Biochemist: The target is a PhiE125 gp8 family phage protein from Aureimonas: MLTIVTPATSKALTTVDAVRGELGLDAADGLLSEFILRASAMVESLCGRSFARERVRETIRARLSGGPILPRRWPVAAIVALTIDGKAVDPVDVSFDEGTFERAGGWGREAVITYDAGYVLPGSAGRTLPYDIERVVVELVKTDWHNRDRDTTIRSHDVDGVASVTYFGSAATFDIITAPLAPYRLPVAL

The starting design is a 63-residue minibinder: SLKEIVEKVIDENRLVDDIKDDDDEYDKAYKIKKEIKDKLGLNDEQANSVFFQAYDMYEELRK

This is the structural model for those sequences.
């Protein structure tokens, strides 16, 4: 079970200023935020994951046998709290260097881990979001902006391969733009 | 990178798409667990735990 303790304040994977610069606009257009949020949501859907830094709590009840715990949110930035079998435990002994939670003392029967995971997004100090992810979002926004007058009904579609072809003019163009996301997606054939 | 290895192994075997009533499902799960065990230096119980943790992730995504 996963609970969001502290949600991100924004899910925008790029900034209005970055997109405005790419489009050659002297001033921010009021609609750019909506274009960015749509493209950001599409990227998260394509990757099957969230990117924004959030604090989450996971409860793991499976028999762990002292083995690693796979976090549902990544990359892990910090462990905030740990409870093993209903007792608070200092998380100092938990390693996440390999992208899993590892503890030499094991996990008991039930582990509850509160941790910070995800990337610091553009527009915040200390950004960690990979630039190739942001580039895909910017390209999607530019494509959507270029085609904004063709059909407003099509712009409201956020789903499936048919919507992608109509929205971007062709499936081949969409595939080229989104290809750099492959290393960041959850490796599941959905 | 450990998490990425596990996810890649499961994706390459397409565990979610290949759940059918046949003998190949058992062999695929065994192969995945063995690869997890060997790559991560785990014992059988630990490799089994990692496999089912990843499987639970995939089940949640389908919902």

Where does it sit?

Structural biologist: Against target loops around Arg63 to Trp74, Glu98 to Glu102, and Leu186 to Leu190. The binder's third helix makes most of the contacts, helped by its first. All structures and outcomes here are predictions, untested by experiment.

Biochemist: The first variant gives the binder histidine in place of Lys8, glutamine in place of Leu42, leucine in place of Gln46 and arginine in place of Glu60. What did those touch?

Structural biologist: Leu42 packed on target Pro68, Gln46 hydrogen-bonded to target Ser65, and Glu60 paired with target Arg72; Lys8 had no steady partner. Predicted binding is far weaker, with no reliable placement. Arginine facing arginine may repel, but the mutations cannot be separated.

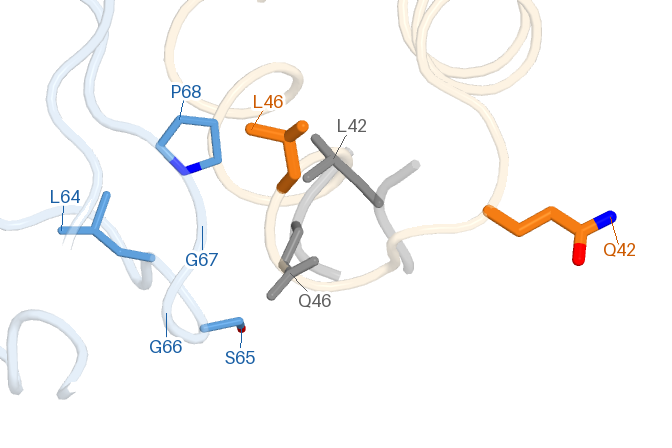
Leu46 and Gln42 overlaid on the earlier pose near target Ser65 and Pro68, with old side chains gray, new ones orange and target residues blue. Dashes in these pictures mark polar contacts in a single prediction; only those that persist from model to model count as bonds in the text.

Biochemist: Lysine in place of Leu2, and methionine in place of Lys3?

Structural biologist: The old residues rested on target Thr100 and Trp74, respectively. This scores above the start and becomes the running best. Lys2 forms a salt bridge with target Glu102, Met3 packs on target Leu70, Gly99 and Thr100, and both make backbone hydrogen bonds with target Glu98. The pair probably helps by offering positive charge to acids and a nonpolar chain to leucine.

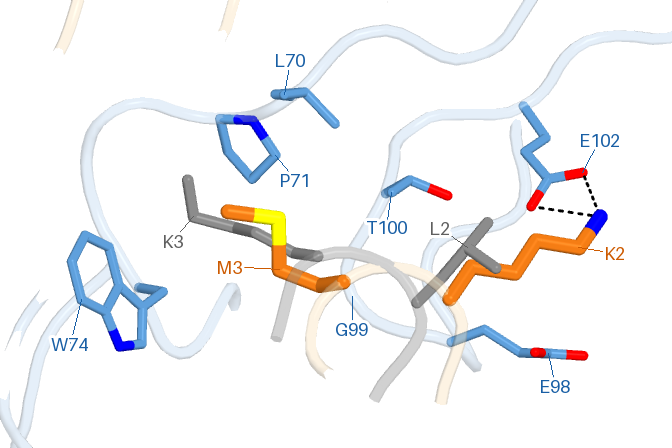
Lys2 and Met3 with target Leu70, Glu98 and Glu102.

Biochemist: Glutamate in place of Gln46, with asparagine in place of Arg62?

Structural biologist: Gln46 lay against target Ser65 and Gly67; Arg62 grazed target Leu190. The variant scores far below the running best and finds no dependable pose, leaving the cause unclear.

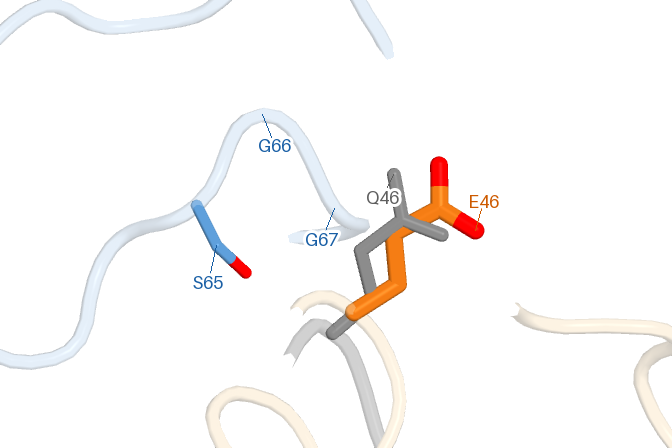
Glu46 overlaid on the earlier pose beside target Ser65 and Gly67.

Biochemist: Isoleucine in place of Val6, and glutamate in place of Leu15?

Structural biologist: Val6 brushed target Leu70, while Leu15 had no lasting contact. Predicted binding is essentially unchanged, so neither is kept. The larger Ile6 does pack on that leucine, without evident gain.

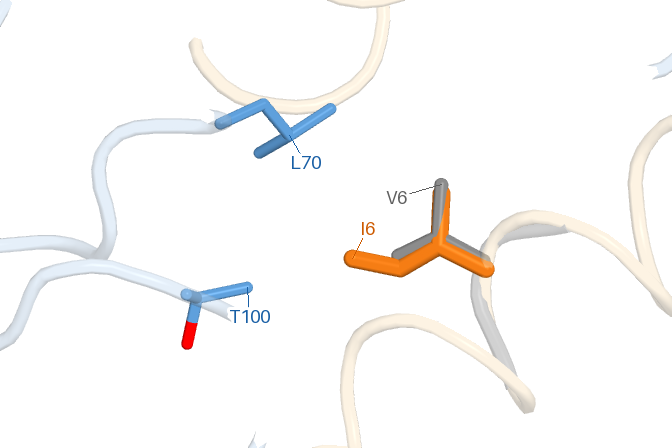
Ile6 near target Leu70 and Thr100.

Biochemist: What about tryptophan in place of both Met3 and Leu42?

Structural biologist: Met3 nestled against target Leu70, Gly99 and Thr100, and Leu42 against target Pro68. The pair is predicted to impair binding severely, and the placement becomes uncertain. Either bulky ring might crowd its site.

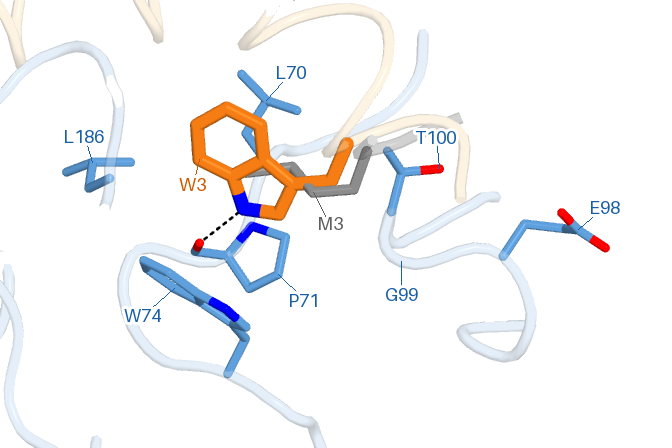
Trp3 with target Leu70, Trp74 and Gly99.

Biochemist: Valine in place of Glu7, asparagine in place of Asp21, phenylalanine in place of Tyr58 and aspartate in place of Glu60?

Structural biologist: Glu7 touched target Pro187, Tyr58 target Val188, and Glu60 target Arg72; Asp21 had no regular partner. This scores level with the running best and is set aside. Val7 and Phe58 pack on the target's tail and Asp60 keeps the salt bridge, suggesting either acid serves, though some hydrogen bonds to target Glu98 disappear.

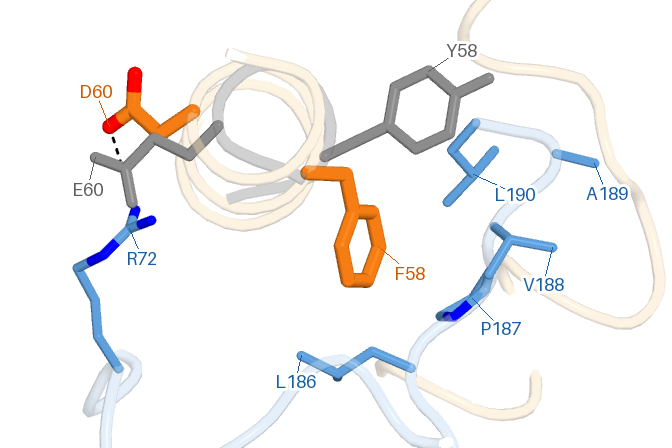
Phe58 and Asp60 with target Arg72, Pro187 and Leu190.

Biochemist: Asparagine in place of Ser1, and glutamate in place of Asp56?

Structural biologist: Ser1 sat against target Glu98, and Asp56 just reached target Arg72. Predicted binding hardly moves, so the running best stands. Glu56 gains a salt bridge with that arginine and Asn1 hydrogen-bonds to the glutamate's backbone, but Lys2 loses a bond there, perhaps offsetting the gains.

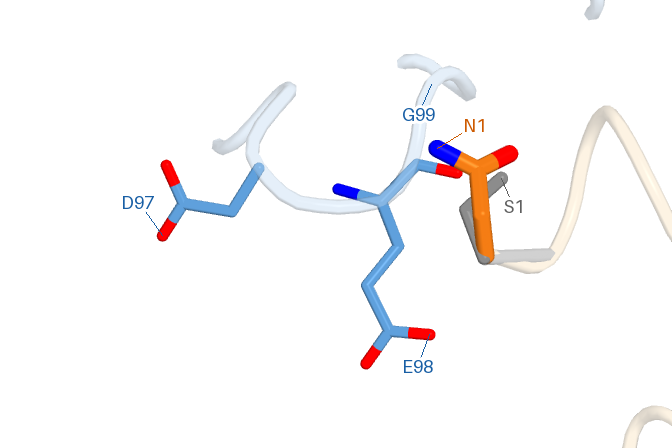
Asn1 beside target Glu98.

Biochemist: Valine in place of Leu42, with asparagine in place of Glu45?

Structural biologist: Leu42 leaned on target Pro68; Glu45 skimmed target Ser65. The variant scores about the same and is not carried forward. It docks differently, however, with Val42 on target Pro187 and Asn45 on target Trp74, so it says little about the original contacts.

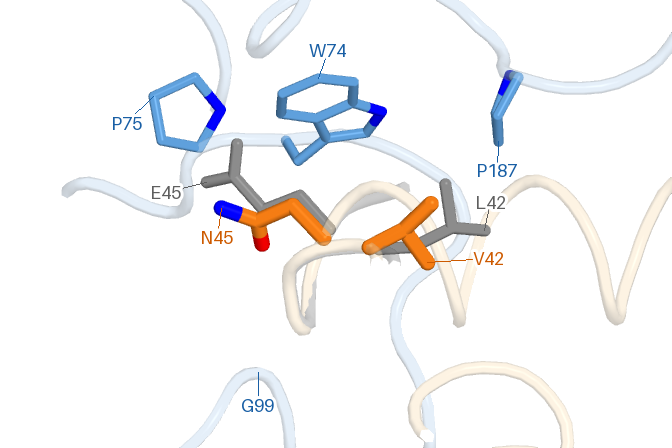
Asn45 and Val42 near target Trp74 and Pro187, with the old binder overlaid on the new pose.

Biochemist: Arginine in place of Ser1, and asparagine in place of Met3?

Structural biologist: Both old residues touched target Glu98, and Met3 also covered target Leu70. Predicted binding is much weaker. The binder shifts; Arg1 still meets the glutamate, but Asn3 holds no steady contact. A short polar side chain probably cannot replace methionine's packing.

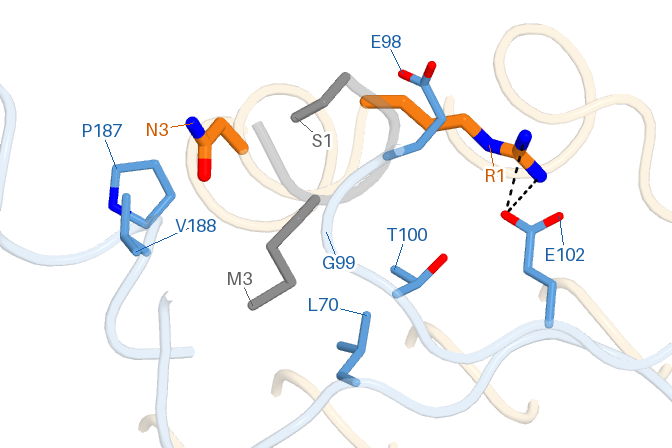
Asn3 and Arg1 with target Leu70 and Glu98.

Biochemist: Glutamine in place of Glu45, serine in place of Val50, histidine in place of Asp56 and arginine in place of Glu60?

Structural biologist: Val50 packed on target Pro68 and Leu70, Glu60 paired with target Arg72, and the others made glancing contacts. This scores far below the running best, without a trustworthy pose. Lost nonpolar packing and the reversed charge are both plausible causes.

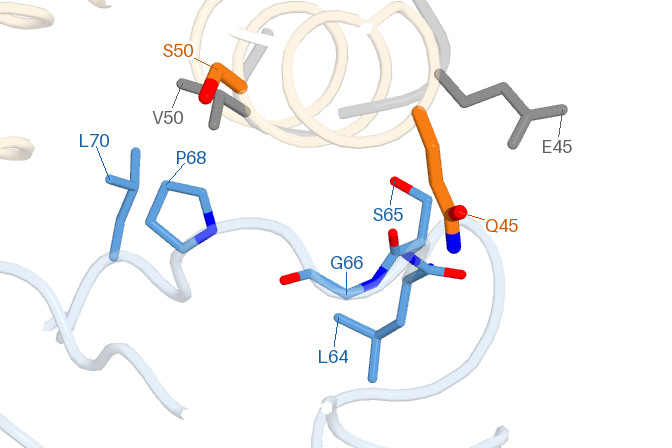
Ser50 and Gln45 overlaid on the earlier pose near target Ser65, Pro68 and Leu70.

Biochemist: Glycine in place of Glu7, alanine in place of Val50, glutamate in place of Gln53 and phenylalanine in place of Met57?

Structural biologist: Glu7 met target Pro187. The other three gathered on target Leu70, with Gln53 hydrogen-bonding to its backbone and that of target Pro68. The set is predicted to impair binding greatly, and no convincing pose emerges. Glutamate lacks glutamine's hydrogen-bond donor, and alanine covers less than valine; either may contribute.

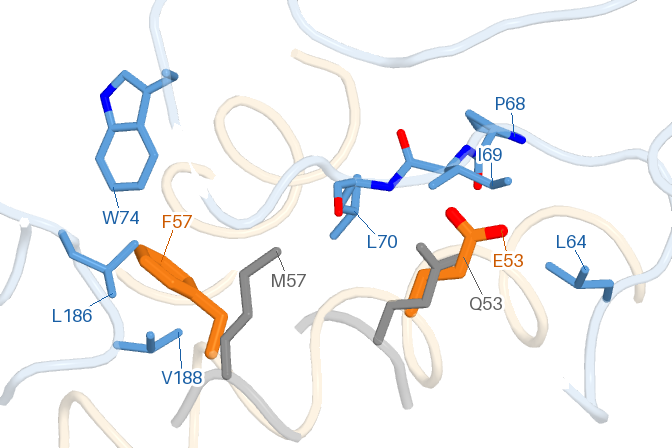
Glu53 and Phe57 overlaid on the earlier pose near target Pro68 and Leu70.

Biochemist: Tyrosine in place of Ser1, tryptophan in place of Gln53, and isoleucine in place of both Glu7 and Tyr58?

Structural biologist: In that order, the old residues touched target Glu98, Leu70, Pro187 and Val188. Predicted binding is far weaker. The binder adopts another pose, with Tyr1 on target Val188 and the other three disengaged. Losing Gln53's hydrogen bonds may again matter.

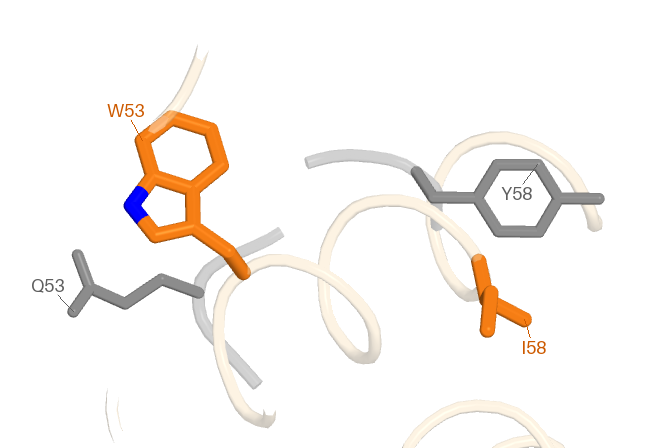
Trp53 and Ile58, with the old binder overlaid on the new pose and no target residue close enough to draw.

Biochemist: Tryptophan in place of Arg14, and alanine in place of Leu15?

Structural biologist: Arg14 grazed target Leu190, and Leu15 had no steady partner. Predicted binding stays about level, and neither is retained. Neither new side chain engages the target, so these positions seem peripheral in this pose.

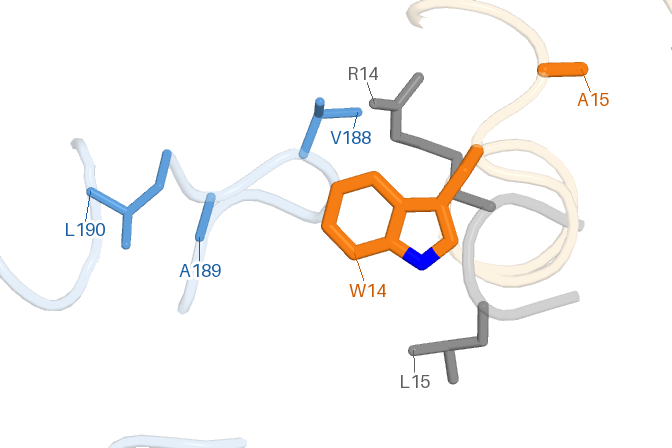
Trp14 and Ala15 with target Val188 to Leu190.

Biochemist: Phenylalanine in place of Ile10, and alanine in place of Asn13?

Structural biologist: Neither old residue touched the target consistently. The pair is predicted to improve binding and enters the running best. Phe10 only brushes target Pro187 and Val188, and Ala13 stays clear, but the pose shifts: binder Arg14 now packs on target Val188, and binder Lys28 and Ile32 on target Leu190. The benefit looks indirect, through better seating of the target's nonpolar tail.

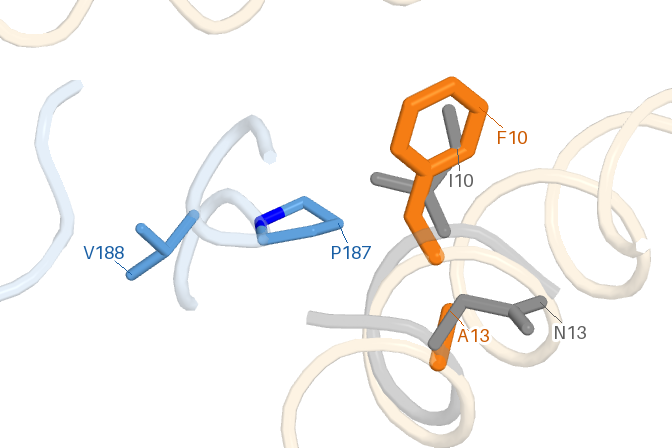
Phe10 and Ala13 with target Pro187 and Val188.

Biochemist: Aspartate in place of Glu45, leucine in place of Ser49, histidine in place of Phe51 and arginine in place of Tyr58?

Structural biologist: Glu45 hydrogen-bonded to target Ser65, Ser49 to the backbone of target Arg63, and both rings packed on the target's tail. The variant scores far below the running best, its placement unresolved. Leucine cannot make serine's hydrogen bond, and polar replacements may suit the tail poorly.

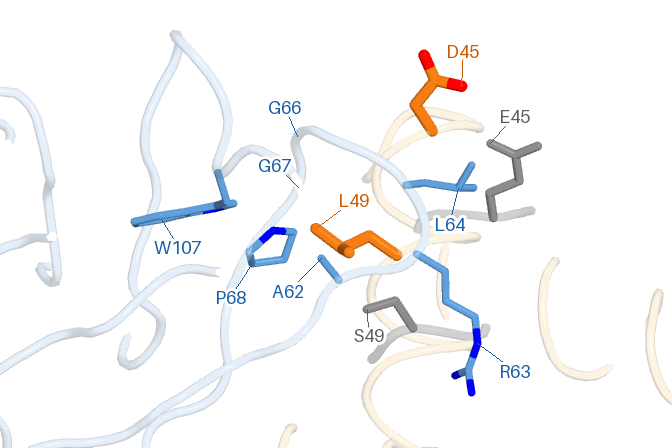
Leu49 and Asp45 near target Arg63 and Leu64.

Biochemist: Asparagine in place of Arg14, with proline in place of Asp18?

Structural biologist: Arg14 lay on target Val188; Asp18 had no stable contact. Predicted binding is weaker. Neither replacement engages the target, and binder Lys28, Ile32 and Phe51 let go of target Leu190. The shorter side chain or a proline-stiffened loop could be unseating the tail.

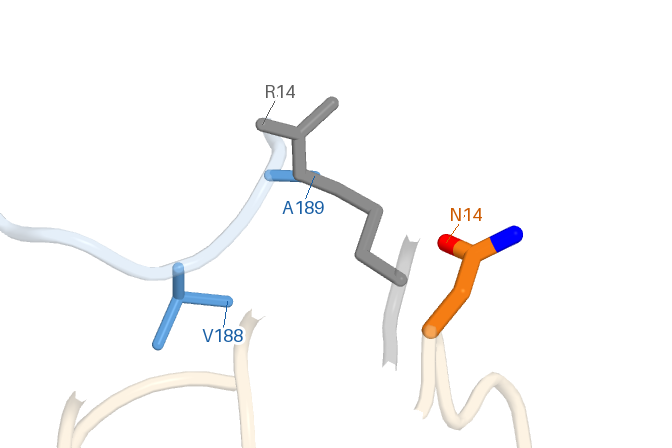
Asn14 with target Val188 and Ala189.

Biochemist: Asparagine in place of both Asp11 and Tyr55, aspartate in place of Gln46 and isoleucine in place of Met57?

Structural biologist: Asp11 touched target Pro187, Tyr55 target Ala189 and Leu190, Gln46 target Ser65 and Gly67, and Met57 target Leu70 and Arg72. This scores above the running best and replaces it. Asn55 gains a hydrogen bond to the backbone of target Leu190, Asp46 bonds to target Ser65, and Asn11 and Ile57 preserve the packing. No single mutation can take the credit, but negative charge at binder position 46 is evidently tolerable, despite the earlier glutamate variant.

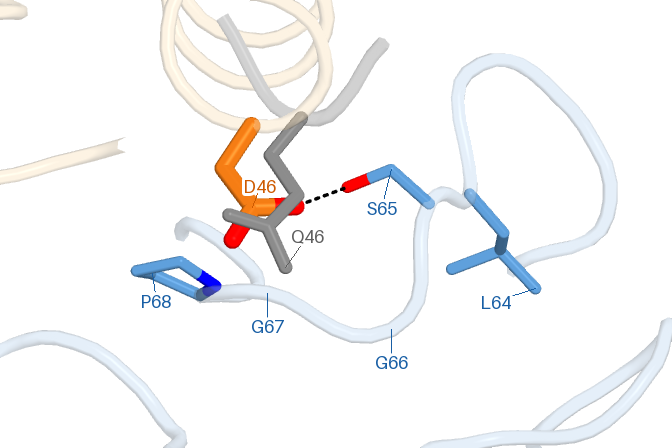
Asp46 beside target Ser65 and Gly67.

Biochemist: Which design is best overall?

Structural biologist: That last variant, with far stronger predicted binding than the start and a confidently modelled interface: SKMEIVEKVFNEARLVDDIKDDDDEYDKAYKIKKEIKDKLGLNDEDANSVFFQANDIYEELRK

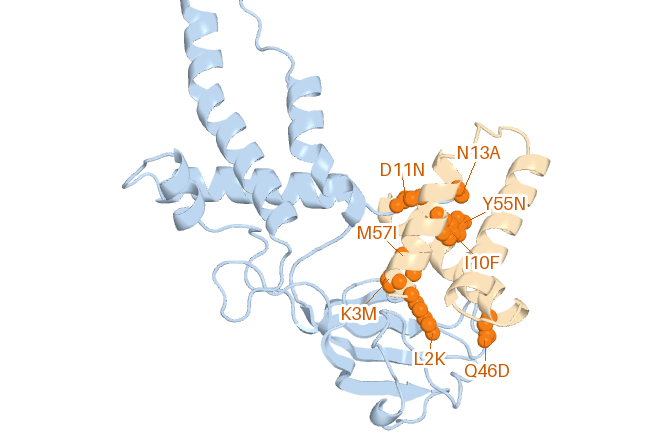
The final complex, target pale blue and binder pale orange, with mutated side chains as orange spheres.

Biochemist: So what does this target want?

Structural biologist: The predictions favor a positive residue at binder position 2 for target Glu102, and a flexible nonpolar one at 3 near target Pro71 and Trp74. Along the third helix, they favor hydrogen-bonding side chains at 46, 49 and 53 for the target's Arg63 to Leu70 loop, nonpolar ones at 50 and 57 over target Leu70, and acids at 56 and 60 for target Arg63 and Arg72. The target's tail is best held with binder Phe10 in place, packing from Arg14, Lys28, Ile32, Phe51 and Tyr58, and a hydrogen bond from Asn55.

They disfavor tryptophan or asparagine at binder position 3, shrinking Val50, replacing Gln53, and arginine at 60. Each came with other mutations, so these warnings remain inferences.